The chosen site on this Bradyrhizobium serine protease posed a problem of mixed chemistry. Methionine, leucine and aromatic side chains lay among hydroxyls, amides and charges, so a binder had to cover greasy surface without stranding polar groups that water would otherwise satisfy. The starting design, a 64-residue minibinder, met the site with its second and third helices. All structures and outcomes below came from computation, and no affinity was measured.

Target sequence: MTEVDAFSLTTVPVEQLANGTPMNNATAFVWKHGAQHYLITNWHVVTGKNAYTNKQETPAAPDSLRCLFNVRVGDFGKQQWDIRIRDDNHNPLWLIRPSMARSVDVVAIPIPMTGNEPVMNMYPINALLSKPLKTKIGMDVFILGYPFGSAPPAFPVWKRGSIASEPDLVRMTTGHYLVDTASRPGMSGAPVILRDWTNNYVEGSMRAFNDQPATNFLGVYSGRMRAASDEAQIGLVWHASFIEEIIVGNKRDE

Starting binder: GISYRELYRRLRRRARRLARRNGRRISELKIYSAFIVFLFFVGGDDDNIDDEIDLFLKNLFDLK

The predicted pose of the binder on its target:
Amino acid sequence: MTEVDAFSLTTVPVEQLANGTPMNNATAFVWKHGAQHYLITNWHVVTGKNAYTNKQETPAAPDSLRCLFNVRVGDFGKQQWDIRIRDDNHNPLWLIRPSMARSVDVVAIPIPMTGNEPVMNMYPINALLSKPLKTKIGMDVFILGYPFGSAPPAFPVWKRGSIASEPDLVRMTTGHYLVDTASRPGMSGAPVILRDWTNNYVEGSMRAFNDQPATNFLGVYSGRMRAASDEAQIGLVWHASFIEEIIVGNKRDE
Amino acid sequence: GISYRELYRRLRRRARRLARRNGRRISELKIYSAFIVFLFFVGGDDDNIDDEIDLFLKNLFDLK
């Protein structure tokens, strides 16, 4: 039997569209809150803008994301679905952080679940987390995304990195980790996980190895680098807690 | 071009000024963290660097 890692199924390759015309590739992933599924990605992916300079960096503002979703079959099939991110009046349909929205490059897009549910299969990343790992500087992470865009079967590349800034300070500052990893355009919006195959505690004894690693969700990758000297291969990861803050706040962008 | 030390010094000065103007307190740790974000997303080229810093800080911290 062919097996695919469950975390690989949480990701969705996306392509920015403006009036049906493709622009850049990026990554999104699925999150579930209550009965609603959301696509999580970067603010700069849905706007085509730099949040801090206001500069439009794509030829036009995106109005849809072309997504490849998993289908409800055992063969790991994918189906294209163009998700609208702006309504008929060009107003954003994505949710932002309720306060200091420009401080976090993360958005949540409600996935419309009308008529497509019988064929689509959603794998929310927050349904997969079972073992807590304490986050520590220097730990290995994996960024699950689509650095070359996607073609069927559209499984993500697992790009390795390591935590490069003090995790305990993240919530006291602007809410991001630095990770040592190469930046690539298509990785924007990717989920970042910790995965540890080494010894884990067990009930009263140490276990050595198994095929069930410990996995934790760190946050949302935002690897935009501007200065040439920033080719030091450092990426930026927004803390996972922003996702629920954004969803619960339920504030649409303007 | 401008050194990272001088860029940080300018960003810090302007952050403290904007915070006072807006009745806000922004910790030194947050200012340093903001400097890192500035390097990632803005980069600080030579043209109008003080204006770039102000716009960045206003957007990051939701200031006027």
């Amino acid at each position: 039997m062919t097996e695919v890692d469950a975390f690989s199924l949480t990701t969705v390759p996306v392509e920015q569209l403006a009036n049906g015309t493709p622009m850049n590739n990026a990554t999104a992933f699925v999150w579930k809150h209550g009965a609603q599924h959301y696509l999580i990605t970067n603010w700069h992916v849905v706007t085509g803008k730099n949040a801090y300079t206001n500069k439009q960096e794509t030829p036009a503002a995106p109005d849809s994301l072309r997504c490849l979703f998993n289908v409800r079959v055992g063969d790991f099939g994918k189906q294209q679905w163009d998700i609208r991110i702006r309504d008929d009046n060009h107003n954003p349909l994505w949710l932002i952080r309720p306060s200091m929205a420009r401080s976090v490059d993360v958005v949540a897009i409600p996935i419309p679940m009308t008529g497509n549910e019988p064929v689509m299969n959603m794998y929310p990343i927050n349904a997969l987390l079972s073992k807590p790992l304490k986050t520590k500087i220097g730990m290995d992470v994996f960024i699950l995304g689509y650095p070359f865009g996607s073609a069927p079967p559209a499984f993500p590349v697992w790009k390795r990195g390591s935590i490069a800034s003090e995790p305990d300070l993240v919530r006291m500052t602007t809410g991001h980790y630095l990770v040592d990893t190469a930046s690539r355009p298509g990785m924007s919006g990717a989920p970042v996980i910790l995965r540890d195959w080494t010894n884990n505690y067990v009930e009263g004894s140490m276990r050595a190895f198994n095929d069930q690693p410990a996995t934790n969700f760190l946050g949302v990758y935002s690897g935009r680098m501007r200065a040439a000297s920033d080719e030091a291969q450092i990426g930026l990861v927004w803390h996972a807690s922003f996702i629920e803050e954004i969803i619960v706040g339920n504030k649409r962008d303007e | 071009g401008i050194s990272y030390r001088e860029l940080y010094r300018r960003l810090r000065r302007r952050a403290r000024r904007l915070a006072r103007r807006n009745g806000r307190r922004i910790s030194e740790l947050k200012i340093y963290s903001a400097f890192i974000v500035f390097l990632f997303f803005v980069g600080g080229d030579d043209d109008n660097i003080d204006d770039e810093i102000d716009l960045f800080l206003k957007n990051l911290f939701d200031l006027k």

Each round made substitutions in the template, the best binder so far, and was judged against it.

## Round 1

With the starting design as the baseline, Phe40→Trp + Phe41→Tyr lowered predicted affinity. On the second helix, Phe40 had lain against target Met225, Gly235 and Leu236. The larger Trp40 kept Leu236 but shifted toward Arg224, Ala232 and Ile234. Tyr41 stayed on target Tyr52 and added hydrogen bonds to Asp105 and Ser222. The indole may have fitted poorly, though neither substitution was tested alone.

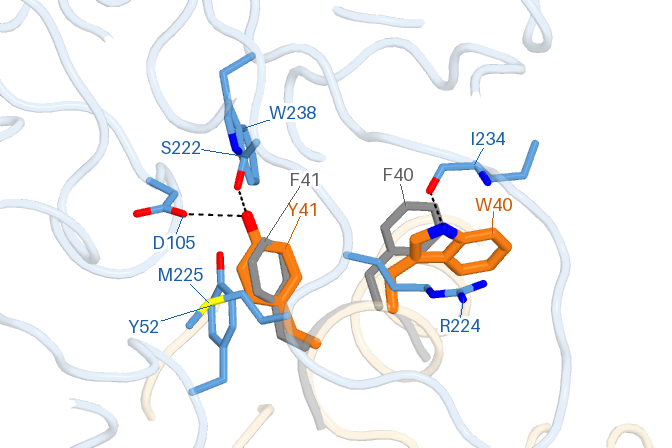
Phe40→Trp + Phe41→Tyr near target Tyr52, Asp105, Ser222 and Met225, with old side chains gray, new ones orange and target residues blue. These views use one predicted model apiece and draw its polar contacts as dashes; the text counts only contacts that most of the models share.

## Round 2

Asp62→Ile made the binder's predicted hold much looser. Asp62, in the tail after the third helix, had rested against target Met100. Isoleucine might seem a natural partner for methionine, but the variant could not be placed reliably on the target, leaving the cause unclear.

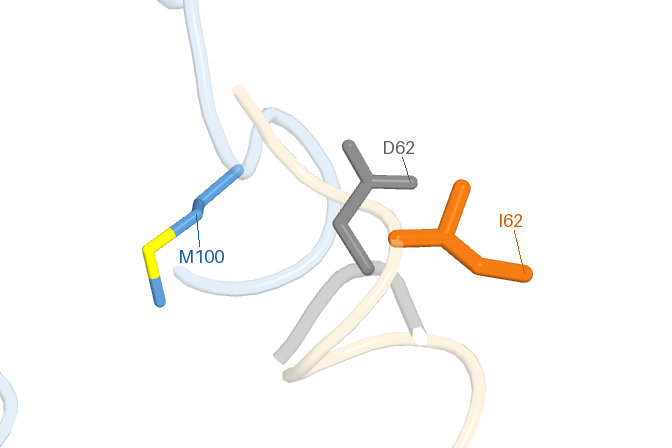
Asp62→Ile beside target Met100, with the variant laid onto the earlier design's pose.

## Round 3

Ser33→Asn seemed to diminish affinity in the model. Ser33, on the second helix, had touched target Thr173 and Thr174, hydrogen-bonding to both the side chain and backbone of Thr174. Asn33 bonded to Thr173 instead and lost Thr174 altogether. The short hydroxyl probably suited this spacing better than a longer amide.

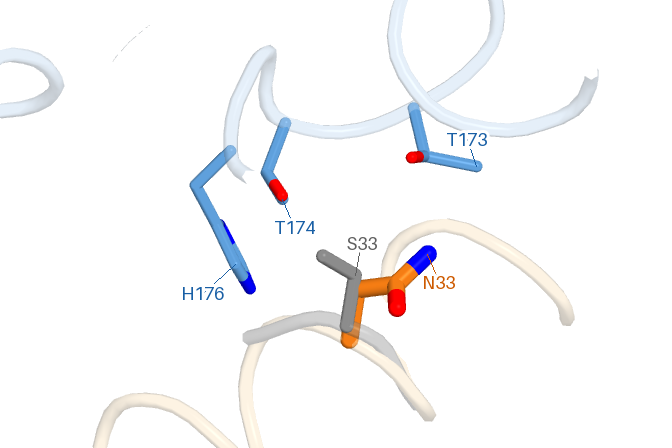
Ser33→Asn near target Thr173, Thr174 and His176.

## Round 4

Relative to the template, Lys64→Asp kept predicted affinity near baseline. Neither residue at the binder's C-terminus made a lasting target contact, which probably explained why reversing the charge mattered so little. The substitution was not kept.

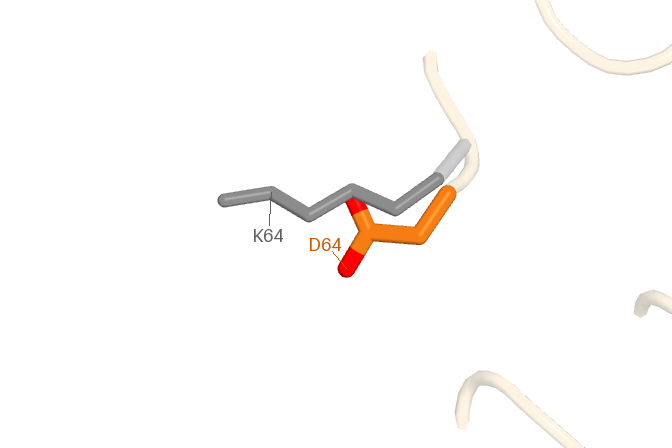
Lys64→Asp, with no target residue close enough to draw.

## Round 5

The change was Leu60→Phe, and the computed hold became tighter. Leu60, on the third helix, had packed against target Tyr52 and Ser103. Phe60 kept both and also reached Thr174, suggesting that the broad ring filled the space more fully. Although binder Leu29 lost target Thr173 and binder Phe41 lost target Trp238, this variant became the template.

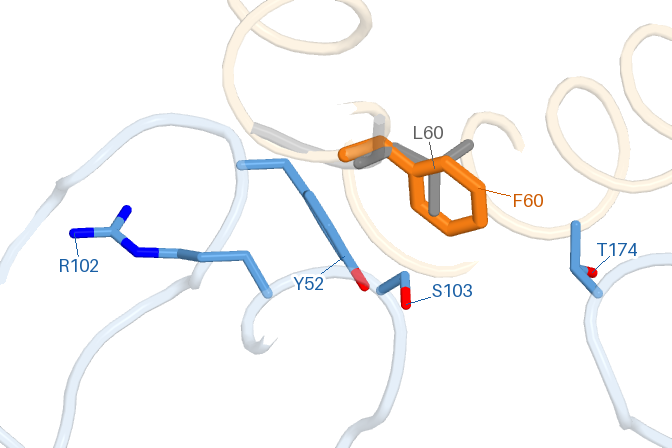
Leu60→Phe among target Tyr52, Arg102, Ser103 and Thr174.

## Round 6

Leu29→Lys + Leu39→Pro appeared to reduce predicted affinity. On the second helix, Lys29 traded leucine's contact with target Met172 for Thr173. Leu39 had only grazed target Arg226, whereas Pro39 made a backbone hydrogen bond with it and touched Met225. However, binder Ser33 lost a hydrogen bond to target Thr174. Proline lacks the amide hydrogen a helix uses, so distortion was one possible cause and the lost hydrophobic contact another.

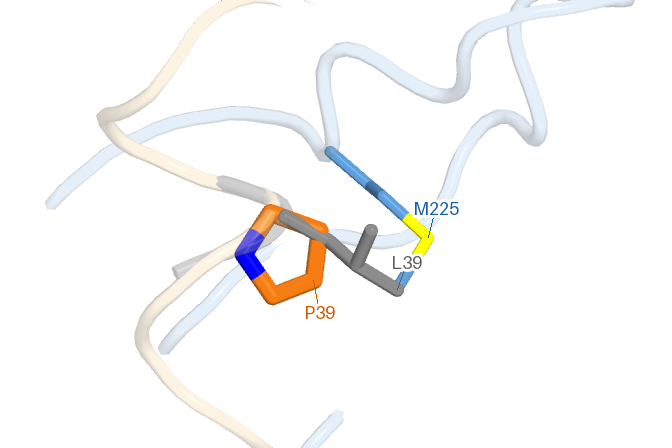
Leu39→Pro beside target Met225.

## Round 7

Against the template, Phe56→Tyr + Phe61→Tyr lowered predicted affinity sharply. Both third-helix rings kept their target partners, Tyr52 for position 56 and Met100 for position 61, and neither new hydroxyl found a hydrogen bond there. Elsewhere, binder Val42 lost a backbone bond to target Arg226. Burying unpaired hydroxyls may have been costly, but the contacts hardly accounted for so large a drop.

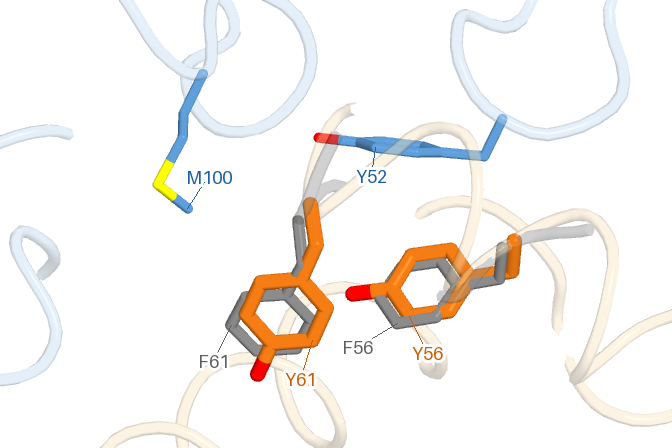
Phe56→Tyr + Phe61→Tyr with target Tyr52 and Met100.

## Round 8

With Phe60→Glu + Phe61→Leu, the modelled hold was far looser. The rings had covered target Tyr52, Ser103, Thr174 and Met100, and without them no dependable binding arrangement emerged. A carboxylate is expensive to strip of water and plausibly could not replace Phe60, though the smaller Leu61 may have contributed.

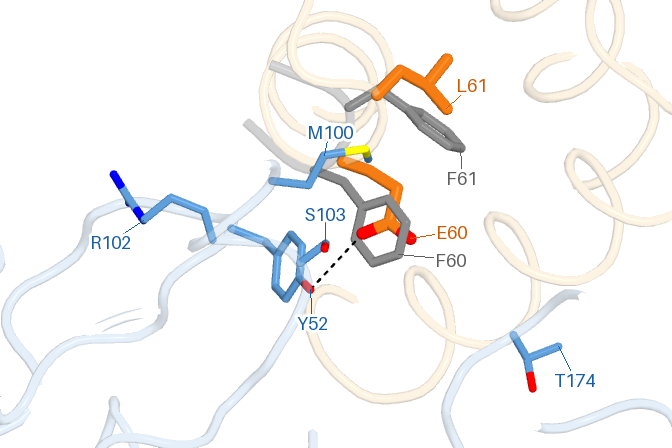
Phe60→Glu + Phe61→Leu near target Tyr52, Met100, Ser103 and Thr174.

## Round 9

Ser33→Gly + Phe60→Val seemed to weaken computed binding. Gly33 gave up serine's hydrogen bonds to target Thr174 and only brushed the surface. Val60 retained target Tyr52 and Ser103 but fell short of Thr174, and neighbouring binder Asn59 lost its bond to target Asn54. Both substitutions withdrew from the same threonine, and either could have been responsible.

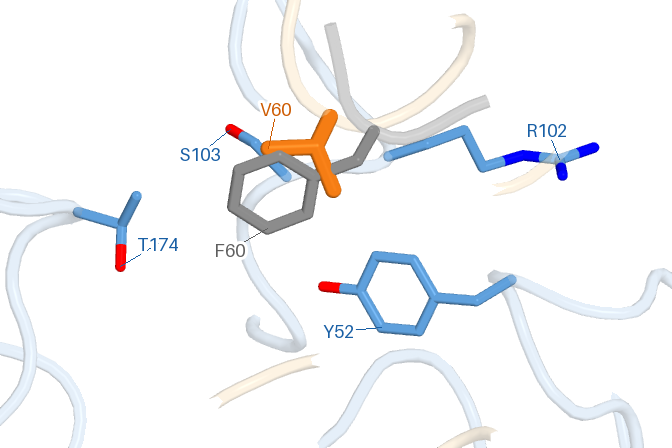
Phe60→Val among target Tyr52, Arg102, Ser103 and Thr174.

## Round 10

Compared with the template, Lys30→Val + Ile36→Gln raised predicted affinity. On the second helix, Val30 lay against target Thr173 as lysine had. Gln36 preserved isoleucine's packing on target Leu178 and added a hydrogen bond to His176, its methylenes serving one neighbour and its amide the other. Binder Phe40 also shifted toward target Ser222 and Gly223, while binder Ser33 lost its bond to the target Thr174 backbone. The His176 bond was a plausible but unisolated source of the gain. Both substitutions entered the template.

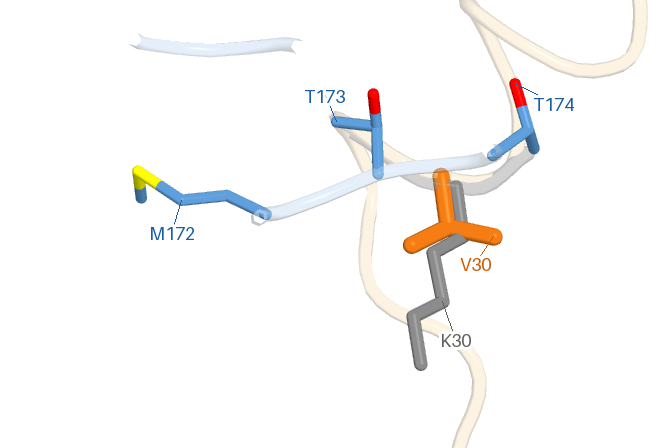
Lys30→Val near target Met172, Thr173 and Thr174.

## Round 11

The change was Phe56→Tyr + Phe60→Lys, and the expected hold loosened greatly. Tyr56 remained on target Tyr52. Lys60 kept all of phenylalanine's partners and even bonded to the target Ser103 backbone. Yet binder Asp45 lost its salt bridge to target Arg226, and binder Phe61 left target Met100. One hydrogen bond may not have repaid burying a charge, although Tyr56, shared with round 7, was equally suspect.

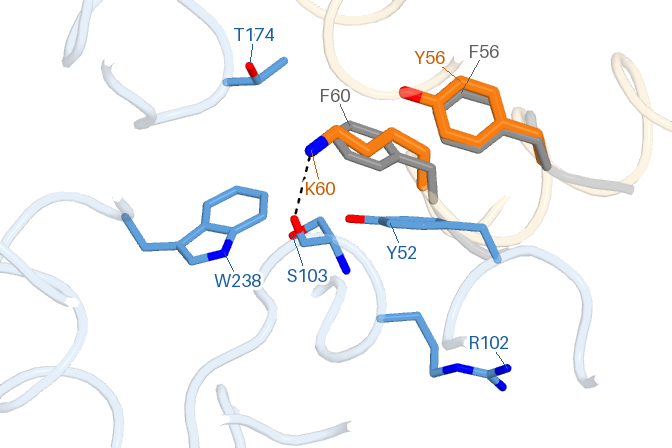
Phe56→Tyr + Phe60→Lys near target Tyr52, Ser103 and Thr174.

## Round 12

Gln36→Lys + Phe41→Gln appeared to diminish modelled affinity severely. Gln36 had bonded to target His176, and Phe41 had sat among target Tyr52, Asp105, Met225 and Trp238. The variant yielded no trustworthy complex. Removing that central ring or putting a charge beside target Leu178 could each have disrupted the fit.

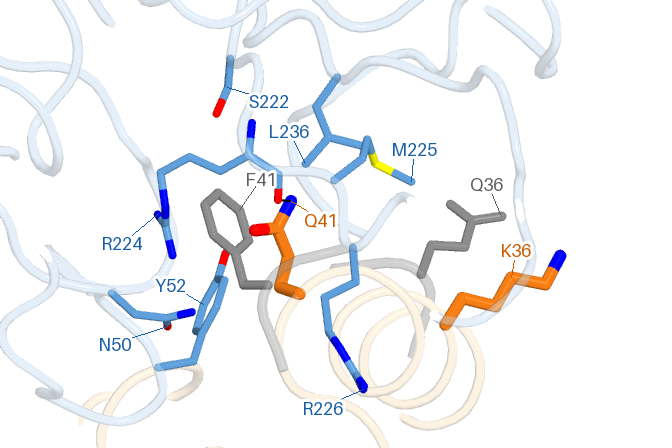
Gln36→Lys + Phe41→Gln near target Asn50, Tyr52, Met225 and Leu236.

## Round 13

With the template as the baseline, Leu55→Ser lowered predicted affinity. Leu55, on the third helix, had covered target Thr53, while the short Ser55 merely skimmed Tyr52. Binder Asn59 lost its bond to the target Ala51 backbone, and binder Val42 and Asp45 lost theirs to target Arg226. Leucine's nonpolar bulk had probably helped seat the surrounding polar contacts.

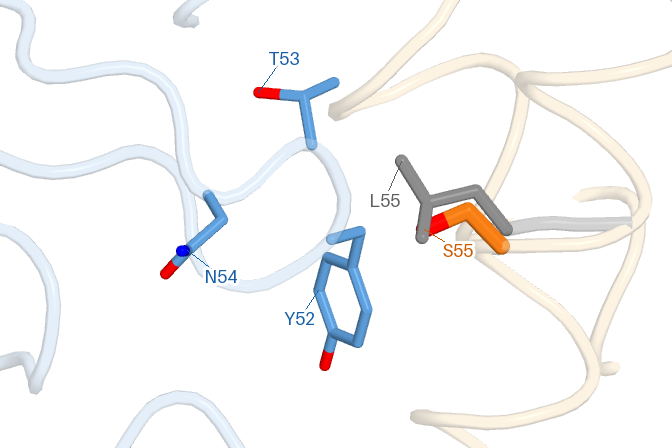
Leu55→Ser near target Tyr52, Thr53 and Asn54.

## Round 14

After Val30→Lys + Phe56→Ala, the predicted hold was much looser. Lys30 left target Thr173 and scarcely reached Met172, while Ala56 lost nearly all of the ring's contact with target Tyr52. The salt bridge from binder Asp45 to target Arg226 also disappeared. Since earlier templates had carried Lys30, the missing ring seemed the likelier main cause.

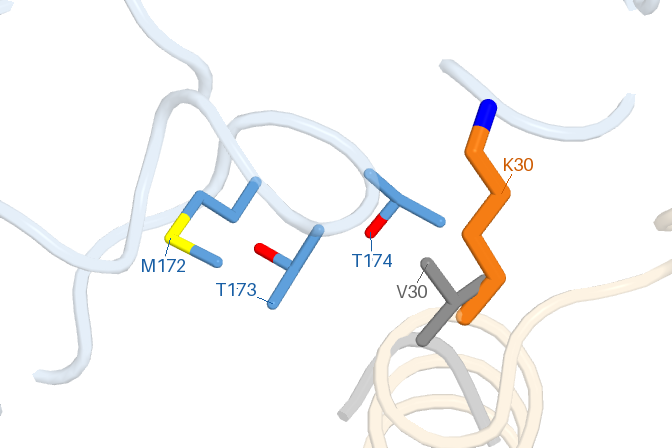
Val30→Lys near target Met172, Thr173 and Thr174.

## Round 15

Phe40→His + Phe41→Tyr seemed to enhance affinity in the model. Like phenylalanine, His40 packed on target Gly235 and Leu236, but it also hydrogen-bonded to Ser222 and the Gly223 backbone. Tyr41 kept the ring's packing and its backbone bond to target Asn50, adding hydrogen bonds to Asp105 and Trp238. Binder Phe61 lost target Met100, but the pair was carried forward.

Tyr41 had also appeared in round 1, so the contrast suggested that compact, polar histidine fitted position 40 better than tryptophan. The template had changed in between, however, and neither substitution could take sole credit.

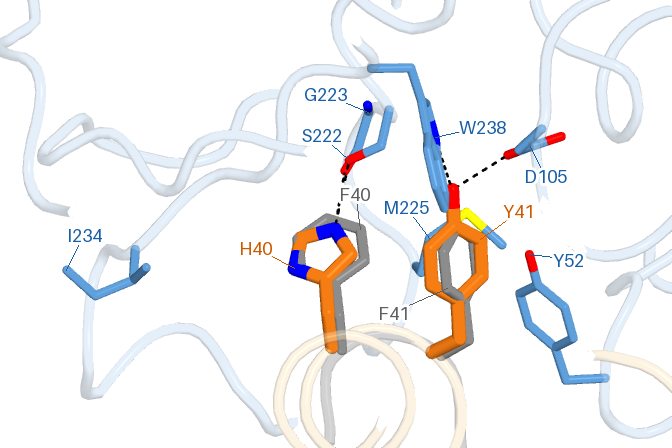
Phe40→His + Phe41→Tyr among target Tyr52, Asp105, Ser222, Gly223 and Trp238.

## The resulting design

The round 15 variant was the best overall, with a confidently modelled interface and predicted binding far stronger than at the start. It carried Lys30→Val + Ile36→Gln + Phe40→His + Phe41→Tyr + Leu60→Phe.

Final binder: GISYRELYRRLRRRARRLARRNGRRISELVIYSAFQVFLHYVGGDDDNIDDEIDLFLKNFFDLK

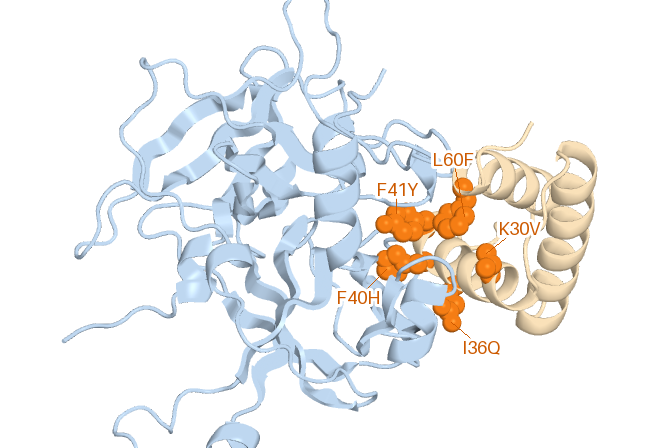
The final complex, with the target pale blue, the binder pale orange and side chains that differ from the start shown as orange spheres.

## What the target wanted

The predictions favored aromatic cover around target Tyr52, supplied by binder Tyr41, Phe56 and Phe60, with Leu55 on the adjacent target Thr53. They also favored side chains that packed and hydrogen-bonded at once: binder His40 by target Ser222 and Gly223, Tyr41 by target Asp105 and Trp238, and Gln36 by target His176 and Leu178. Small Ser33 and nonpolar Val30 suited the target's Thr173–Thr174 loop. Binder Asn59 bonded to the target loop around Tyr52 but was never varied.

The predictions disfavored asparagine at binder position 33, serine at 55 and isoleucine at 62. Judging only from paired substitutions, they also argued against tryptophan at 40, proline at 39, glutamine at 41, tyrosine or alanine at 56, and a charged or small residue at 60. Added hydrogen bonds were not enough by themselves, and appeared most useful where the existing packing survived.